Nanobody design against archaeal prefoldin subunit beta

The target is prefoldin subunit beta from Archaea.

Target sequence: MATMDKRQQFSGMVQEHQAITQQIAALQGQLSELEATVDYVKSQPEDRAIYRNAGAVLVEVDDRASLQNDLKSTIERVSLALERYVTRENEIKSAYETLAKELEGSK

Starting nanobody, numbered sequentially rather than by an antibody scheme: EVQLVESGGGVVQPGGSLRLSCVASRITFSLQLMAWYRQTPGNQRDWLATITRSGTTKYADSVKGRFTVSRDNAKNTVYLQMNSLRPEDTALYYCRDLVRNYWGQGTLVTVSS

A model of the two together, with the target as the first chain:
């Protein structure tokens, strides 16, 4: 702690911030795909067969309401994950901006 | 063309309260993860609070206990209740859709005696 210089702390924070930003973008993309899937399922005629991946095969969905509930549950879990990364991003951004100002001021 | 429109800003005395609204219109998707930010001149937008569709919330330390975020999913609306306002809360307040990265145009809150 006191033995690690501020430049090493700063570099570590920048690296963590970059990793978090990448994960946020990935989760945002995943949510967009899930929401599009919910919309596609909703827009299909009631008598249209719908299939889901089950490993190497496609399996017909026999209960659209159950599929929709599973998708919405997944969206909720991924949204909670995204929220945690955004919170961490905001914490790190504040901290490393403070440290960056200290490094510039100490010339 | 999705629009997020904030409203409810105004001038209030220190210690006062305001309730902000953010209405999403022209959307074809559900609002999954919404947040409030604020900005003072010359600074980046600061995160304040986040709310999920199910109502789970998180707050920045600077506003925890004073601000409360809530939502009405039937109206596609998110609210920010701001209590015990201080002069340093003076800012332009934005809502944001964190999934699709849409921003509103902001509503101005001025806290002054």
């Amino acid at each position: 702690m006191a033995t690690m210089d501020k430049r090493q702390q700063f570099s570590g924070m920048v690296q963590e911030h970059q990793a978090i930003t990448q994960q946020i973008a990935a989760l945002q993309g995943q949510l967009s795909e899930l929401e599009a899937t919910v919309d596609y399922v909703k827009s299909q005629p009631e008598d249209r067969a719908i299939y889901r991946n089950a490993g190497a095969v496609l399996v017909e969905v026999d209960d659209r309401a159950s599929l929709q509930n599973d998708l919405k549950s997944t969206i909720e879990r991924v949204s909670l994950a995204l929220e945690r990364y955004v919170t961490r991003e905001n914490e790190i951004k504040s901290a490393y901006e403070t440290l960056a100002k200290e490094l510039e001021g100490s010339k | 063309e999705v629009q997020l429109v904030e409203s409810g800003g105004g001038v209030v005395q220190p210690g006062g309260s305001l309730r902000l609204s953010c209405v999403a219109s022209r959307i074809t998707f559900s609002l999954q993860l919404m947040a409030w930010y604020r900005q003072t001149p010359g600074n980046q937008r600061d995160w304040l609070a986040t709310i999920t569709r199910s109502g789970t919330t998180k707050y920045a330390d600077s506003v925890k206990g004073r601000f409360t975020v809530s939502r009405d999913n039937a109206k596609n609306t998110v609210y920010l209740q701001m209590n015990s306002l201080r002069p340093e809360d003076t800012a332009l307040y934005y809502c944001r859709d964190l999934v699709r990265n849409y921003w509103g145009q902001g509503t101005l809150v001025t806290v002054s005696s």

All structures and effects described here are model-based predictions, and none has been tested in the laboratory.

Step 1. Note on p.Thr56Glu/p.Val99Tyr: predicted binding goes down. In the binder's CDR3, Val99 rests against target Leu31, while Tyr99 also reaches target Glu35 and Ser79, and binder Phe29 settles against Glu35. In CDR2, Thr56 grazes target Leu80, whereas Glu56 finds no stable partner. The added contacts do not explain the decline, although an extra negative charge may be unwelcome near this acidic surface. The starting design remains the parent sequence.

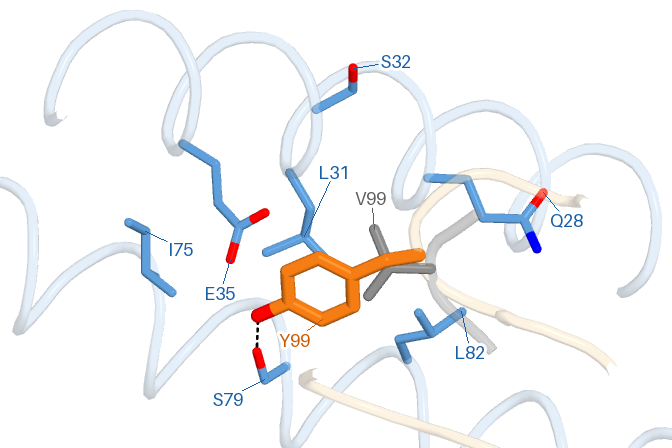
The p.Val99Tyr site near target Leu31, Glu35 and Ser79, with the old side chain in gray, the new one in orange and target residues in blue. Dashes in these pictures mark polar contacts in a single prediction; the text follows the consensus of the predictions, so the two can differ.

Step 2. What p.Leu33Asn/p.Leu98Tyr/p.Val99Gly does, according to the model, is reduce binding sharply. In the parent sequence, CDR1 Leu33 lies against target Leu82 and Glu83. CDR3 Leu98 touches target Val86 and makes a backbone hydrogen bond to target Gln28, and Val99 covers target Leu31. The variant cannot be placed reliably on the target, perhaps because three nonpolar contacts are disturbed at once, and it is dropped.

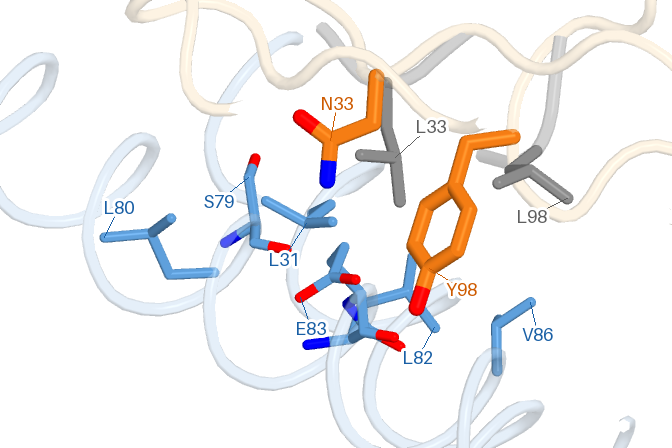
The p.Leu98Tyr and p.Leu33Asn sites near target Leu82, Glu83 and Val86, with the variant overlaid on the earlier pose.

Step 3. Following p.Leu31Arg/p.Gln32Tyr/p.Thr52Ser, the modelled complex shows impaired binding. The binder's Leu31, in CDR1, has no steady partner, while Arg31 meets target Glu35 but sits close to target Lys42 and Lys72, which probably repel it. Binder Gln32 hydrogen-bonds to Glu35 and touches target Ile75; Tyr32 only leans on Glu35. CDR2 position 52 trades glancing contacts with target Glu76 and Leu80 for one with Glu83. Repulsion and the lost bond could both contribute, and the parent sequence stays.

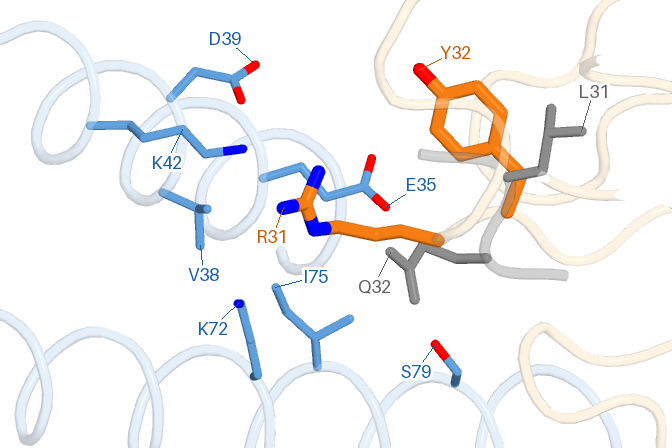
The p.Gln32Tyr and p.Leu31Arg sites near target Glu35, Lys42, Lys72 and Ile75.

Step 4. The p.Leu33Tyr variant is predicted to lose much of its affinity for the target. No dependable pose is found, and this time a single substitution is responsible. Binder Leu33 fits against target Leu82 and Glu83, where a larger, rigid ring with a hydroxyl is presumably a poor match. Leucine is retained.

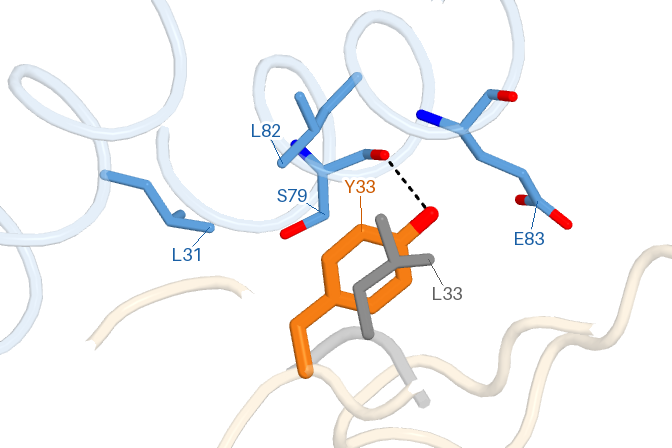
The p.Leu33Tyr site beside target Leu82 and Glu83.

Step 5. With p.Gln32Leu in place, the binder is expected to bind the target far more loosely. Leucine is similar to glutamine in size but cannot donate the side-chain hydrogen bond to target Glu35. Although it might seem a natural partner for target Ile75, the variant has no credible placement. This CDR1 position seems to need glutamine's shape or polar tip, and the substitution is discarded.

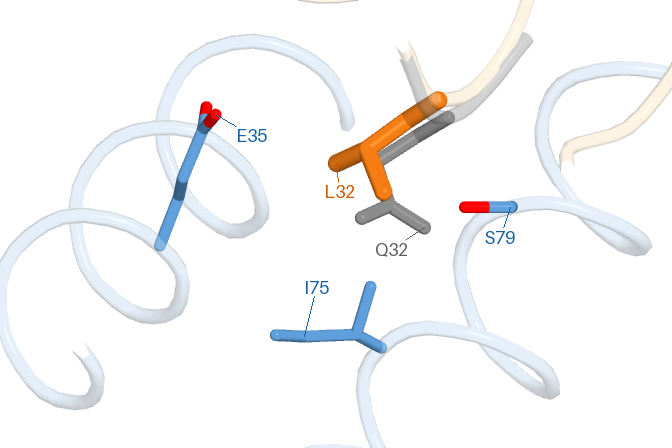
The p.Gln32Leu site among target Glu35, Ile75 and Ser79.

Step 6. Incorporating p.Leu33Ile/p.Lys58Ile/p.Val99Gln is predicted to reduce affinity greatly. CDR2 Lys58 forms a salt bridge with target Glu83, which isoleucine cannot do. Ile33 moves the side-chain branch next to the backbone where the binder meets target Leu82, and Gln99 puts a polar group where valine touches target Leu31. With the pose unresolved, the loss cannot be assigned to any one of them. None is kept.

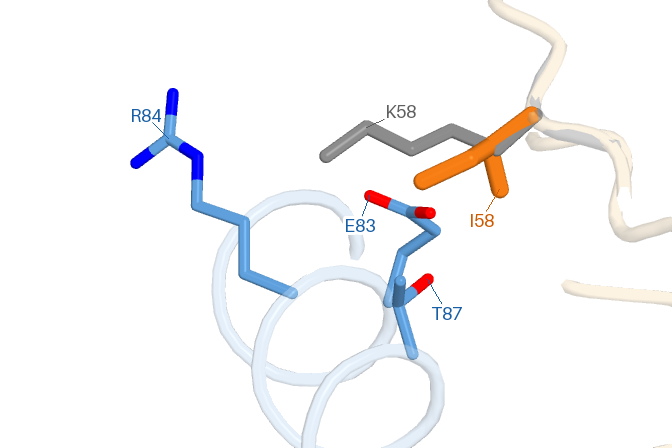
The p.Lys58Ile site near target Glu83, Arg84 and Thr87, with the variant overlaid on the earlier pose.

Step 7. Note on p.Gln32Asp/p.Val99Thr: computed binding goes down steeply. Asp32 replaces the binder's hydrogen-bond donor to target Glu35 with a like charge, and Thr99 keeps valine's shape but offers a hydroxyl to the nonpolar target Leu31. Either could explain why the model settles on no trustworthy complex. The parent sequence is unchanged.

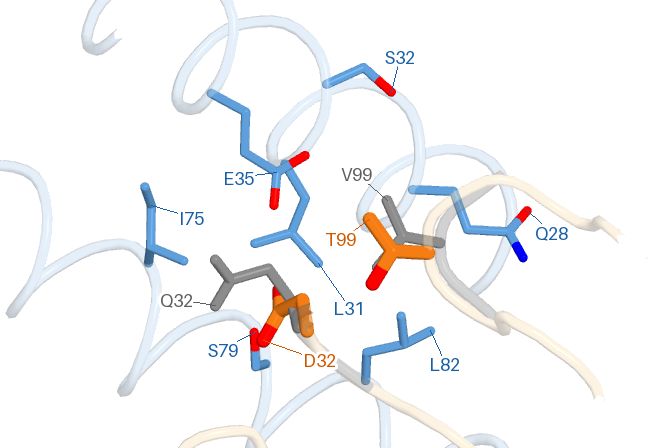
The p.Gln32Asp and p.Val99Thr sites near target Leu31, Glu35 and Ile75, with the variant overlaid on the earlier pose.

Step 8. What p.Phe29Met/p.Ser30Tyr/p.Arg100Lys does in the prediction is boost binding. In CDR1, Ser30 only brushes target Glu35, whereas Tyr30 lies against it and hydrogen-bonds to target Asp39 and Lys42. Met29 gives up the faint contact of Phe29 with Glu35, and CDR3 Lys100 preserves arginine's salt bridge to that residue. Tyrosine's longer reach is the likeliest source of the gain, though it is not tested alone. This variant becomes the parent sequence.

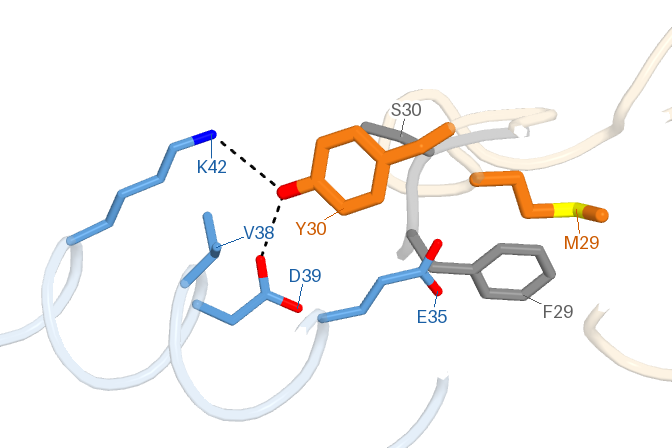
The p.Ser30Tyr and p.Phe29Met sites near target Glu35, Val38, Asp39 and Lys42.

Step 9. Following p.Lys100Phe, the complex shows severely impaired binding in the model. Phenylalanine cannot maintain the salt bridge from binder position 100 to target Glu35, and no reliable pose remains. Since both arginine and lysine make that bridge, positive charge appears to be what the position needs. Lys100 stays.

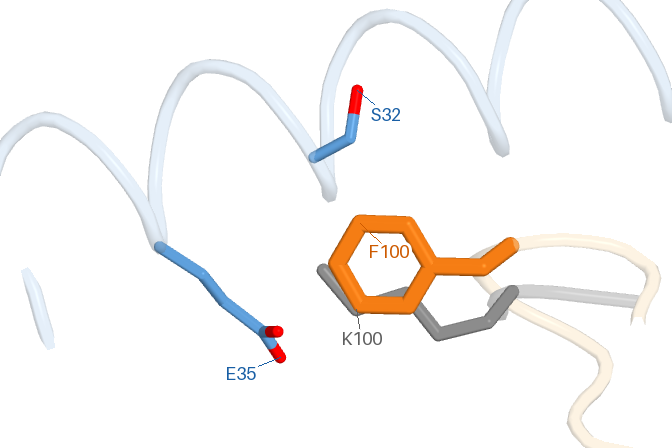
The p.Lys100Phe site beside target Ser32 and Glu35.

Step 10. The p.Gln32Leu/p.Leu33Phe/p.Asn101Ile variant is expected to lose a great deal of affinity. It alters the binder residues resting on target Ile75, Leu82 and Glu83, along with CDR3 Asn101, which skims target Gln28. Its position on the target is uncertain, as with Leu32 alone, so little can be inferred about the other two substitutions. Gln32 shows no hydrogen bond to target Glu35 in the present parent sequence, so its value may go beyond that bond. The variant is set aside.

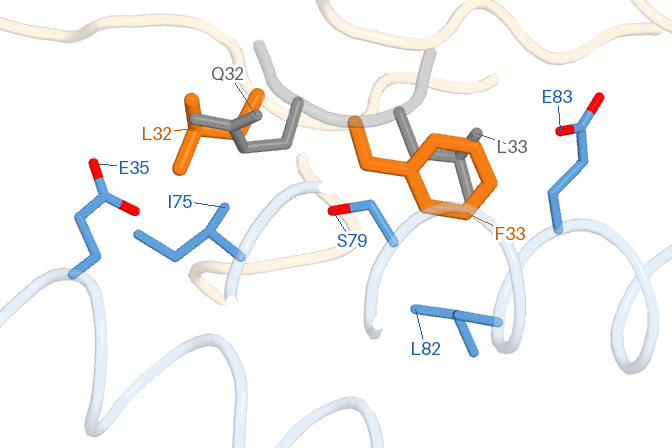
The p.Leu33Phe and p.Gln32Leu sites near target Ile75, Ser79, Leu82 and Glu83.

Step 11. Once p.Tyr30Ser/p.Gln32Ile/p.Lys100Arg is introduced, the binder is predicted to hold the target far more loosely. No convincing pose emerges. Ser30 removes the tyrosine that reaches target Asp39 and Lys42, while Arg100 keeps the charge facing target Glu35. Both occur in the starting design, which does have a defined pose, so suspicion falls on Ile32, another nonpolar replacement for the glutamine beside target Ile75. The parent sequence stands.

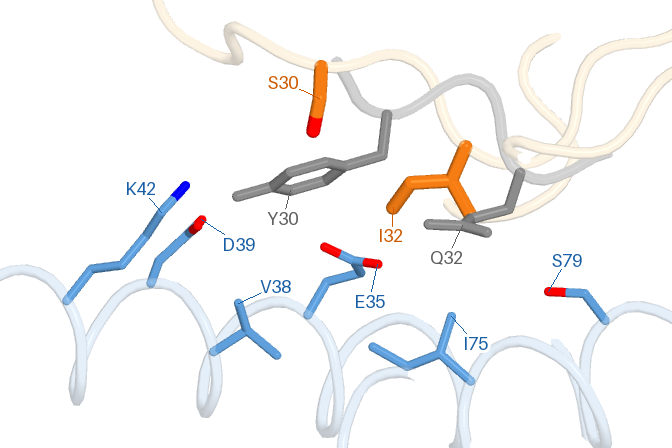
The p.Gln32Ile and p.Tyr30Ser sites near target Glu35, Asp39, Lys42 and Ile75.

Step 12. Incorporating p.Ser54His is not expected to alter affinity appreciably. CDR2 Ser54 makes only a fleeting contact with target Glu76, while His54 lies against it and forms a hydrogen bond. The new contacts bring no clear benefit, possibly because water serves this glutamate about as well. Ser54 is retained.

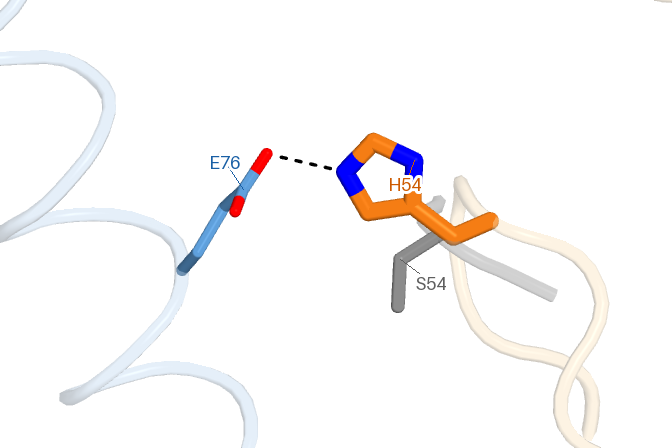
The p.Ser54His site next to target Glu76.

Step 13. Note on p.Thr50His: modelled binding goes up. CDR2 Thr50 scarcely reaches target Glu83, but the longer His50 both presses against it and hydrogen-bonds to it, and binder Thr52 closes in on the same glutamate. Lys58 stops packing against Glu83, and framework Gln44 and Arg45 lose their contacts with target Lys93. A well-placed donor at Glu83 apparently outweighs these losses. His50 joins the parent sequence.

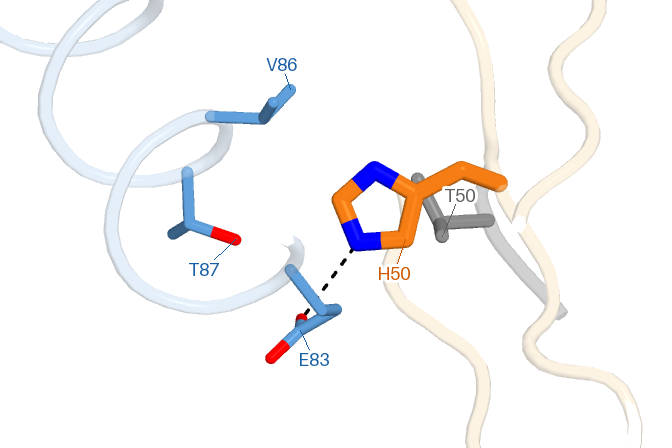
The p.Thr50His site near target Glu83, Val86 and Thr87.

Step 14. What p.Thr28Asp/p.Leu33Phe/p.Thr56Leu does is reduce predicted binding drastically. The binder shifts on the target. Phe33 touches target Leu31, Ser79 and Leu82 but not Glu83, and Leu56 gains a contact with target Glu76. Asp28 loses threonine's light touch on target Asp39, a like charge. Binder Arg53 now meets target Glu35 and forms a salt bridge with Asp39, while Tyr30 lets go of both. The bulkier ring or the added charge may force this rearrangement, and the variant is not kept.

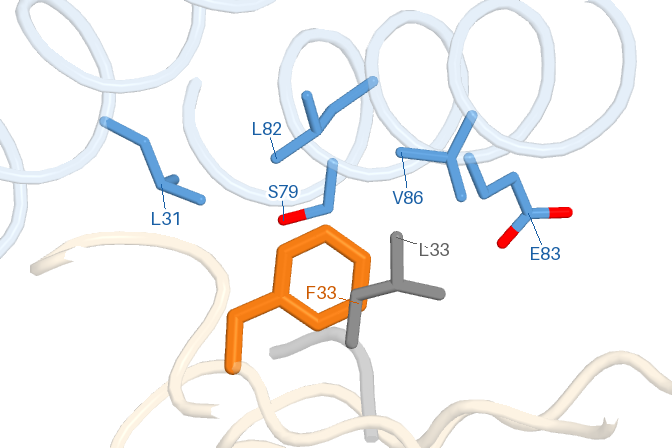
The p.Leu33Phe site among target Leu31, Ser79, Leu82, Glu83 and Val86.

Step 15. Following p.Leu33Asp, the computed complex shows badly impaired binding. Aspartate removes the binder's nonpolar contact with target Leu82 and brings a negative charge toward target Glu83, and the model cannot place the variant with confidence. Together with the tyrosine result, this suggests that position 33 is selective for both shape and chemistry. Leu33 remains.

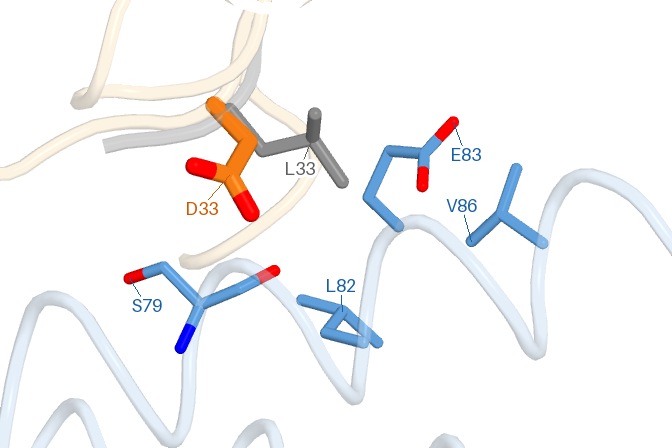
The p.Leu33Asp site near target Leu82 and Glu83, with the variant overlaid on the earlier pose.

Step 16. The p.Met29Phe/p.Lys100Arg variant is predicted to gain affinity for the target. Both substitutions restore starting residues, now alongside Tyr30 and His50. Met29 has no stable partner, but Phe29 nestles against target Glu35, Val38 and Ile75, and Arg100 keeps the salt bridge to Glu35. Binder Lys58 gains packing on target Thr87, and Asn101 on target Gln28, while Tyr30 leaves Glu35 and Asp39. The ring's fit on a largely nonpolar patch probably helps, although arginine may share the credit. This becomes the parent sequence.

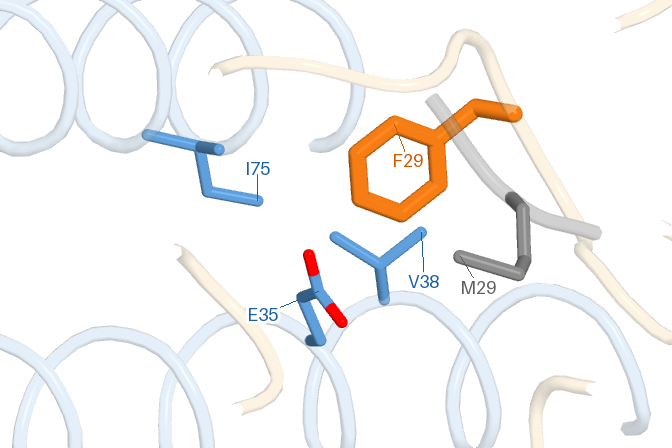
The p.Met29Phe site near target Glu35, Val38 and Ile75, with the previous binder overlaid on the new pose.

Step 17. Once p.Thr28Lys/p.Lys58Pro is made, the binder is expected to bind the target much more loosely. CDR1 Thr28 now hydrogen-bonds to target Asp39 and, through a backbone bond, to Lys42; Lys28 only grazes Asp39 despite its opposite charge. Pro58 forfeits lysine's salt bridge to target Glu83 and hydrogen bond to Thr87. Binder Gln32 gains a bond to target Ser79 but leaves Ile75, and Leu98 and Asn101 stop packing on target Val86 and Gln28. Losing polar anchors in two loops plausibly loosens the whole interface, and the parent sequence is kept.

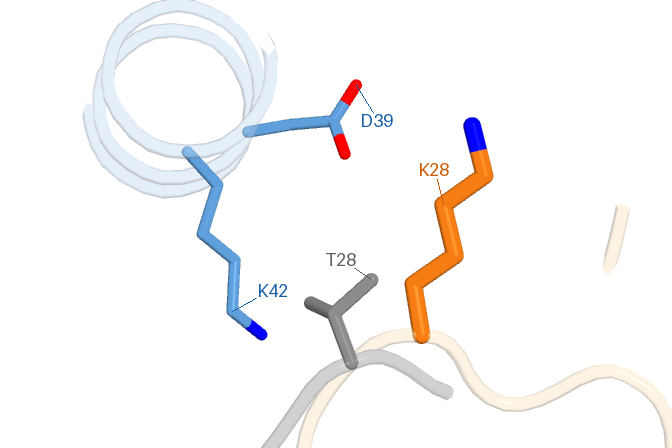
The p.Thr28Lys site beside target Asp39 and Lys42.

The best design overall is the one from step 16, which differs from the start only by p.Ser30Tyr/p.Thr50His. It is predicted to bind far better than the starting nanobody, with moderate confidence in the modelled interface.

Final sequence: EVQLVESGGGVVQPGGSLRLSCVASRITFYLQLMAWYRQTPGNQRDWLAHITRSGTTKYADSVKGRFTVSRDNAKNTVYLQMNSLRPEDTALYYCRDLVRNYWGQGTLVTVSS

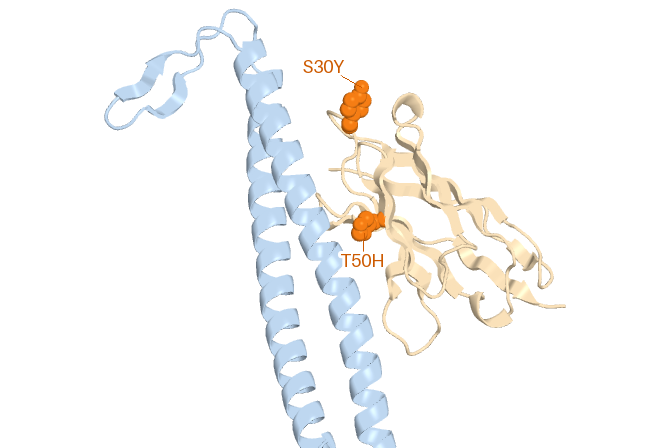
The whole final complex, with the target in pale blue, the binder in pale orange and side chains that differ from the start as orange spheres.

On this helical, acidic surface, the predictions favor positive charges and hydrogen-bond donors placed at specific carboxylates. Binder Arg100 pairs with target Glu35, Arg53 with Glu76, and His50 and Lys58 with Glu83, while the small polar Thr28 serves Asp39 and Lys42. They also favor well-fitted nonpolar side chains: binder Phe29 on target Val38 and Ile75, Leu33 on Leu82, Leu98 on Val86 and Val99 on Leu31. Binder Gln32, against target Ile75 and Ser79, is best left as it is. Tyr30 belongs to the favored design, though its final contacts do not explain why.

The predictions argue against replacing binder Gln32 or Leu33 and against removing the positive charge at position 100. With less certainty, because these changes come in combinations, they also disfavor losing Lys58, adding acidic residues to the binding loops, and placing a positive charge near target Lys42 and Lys72. Extra contacts alone are no guarantee of better predicted binding.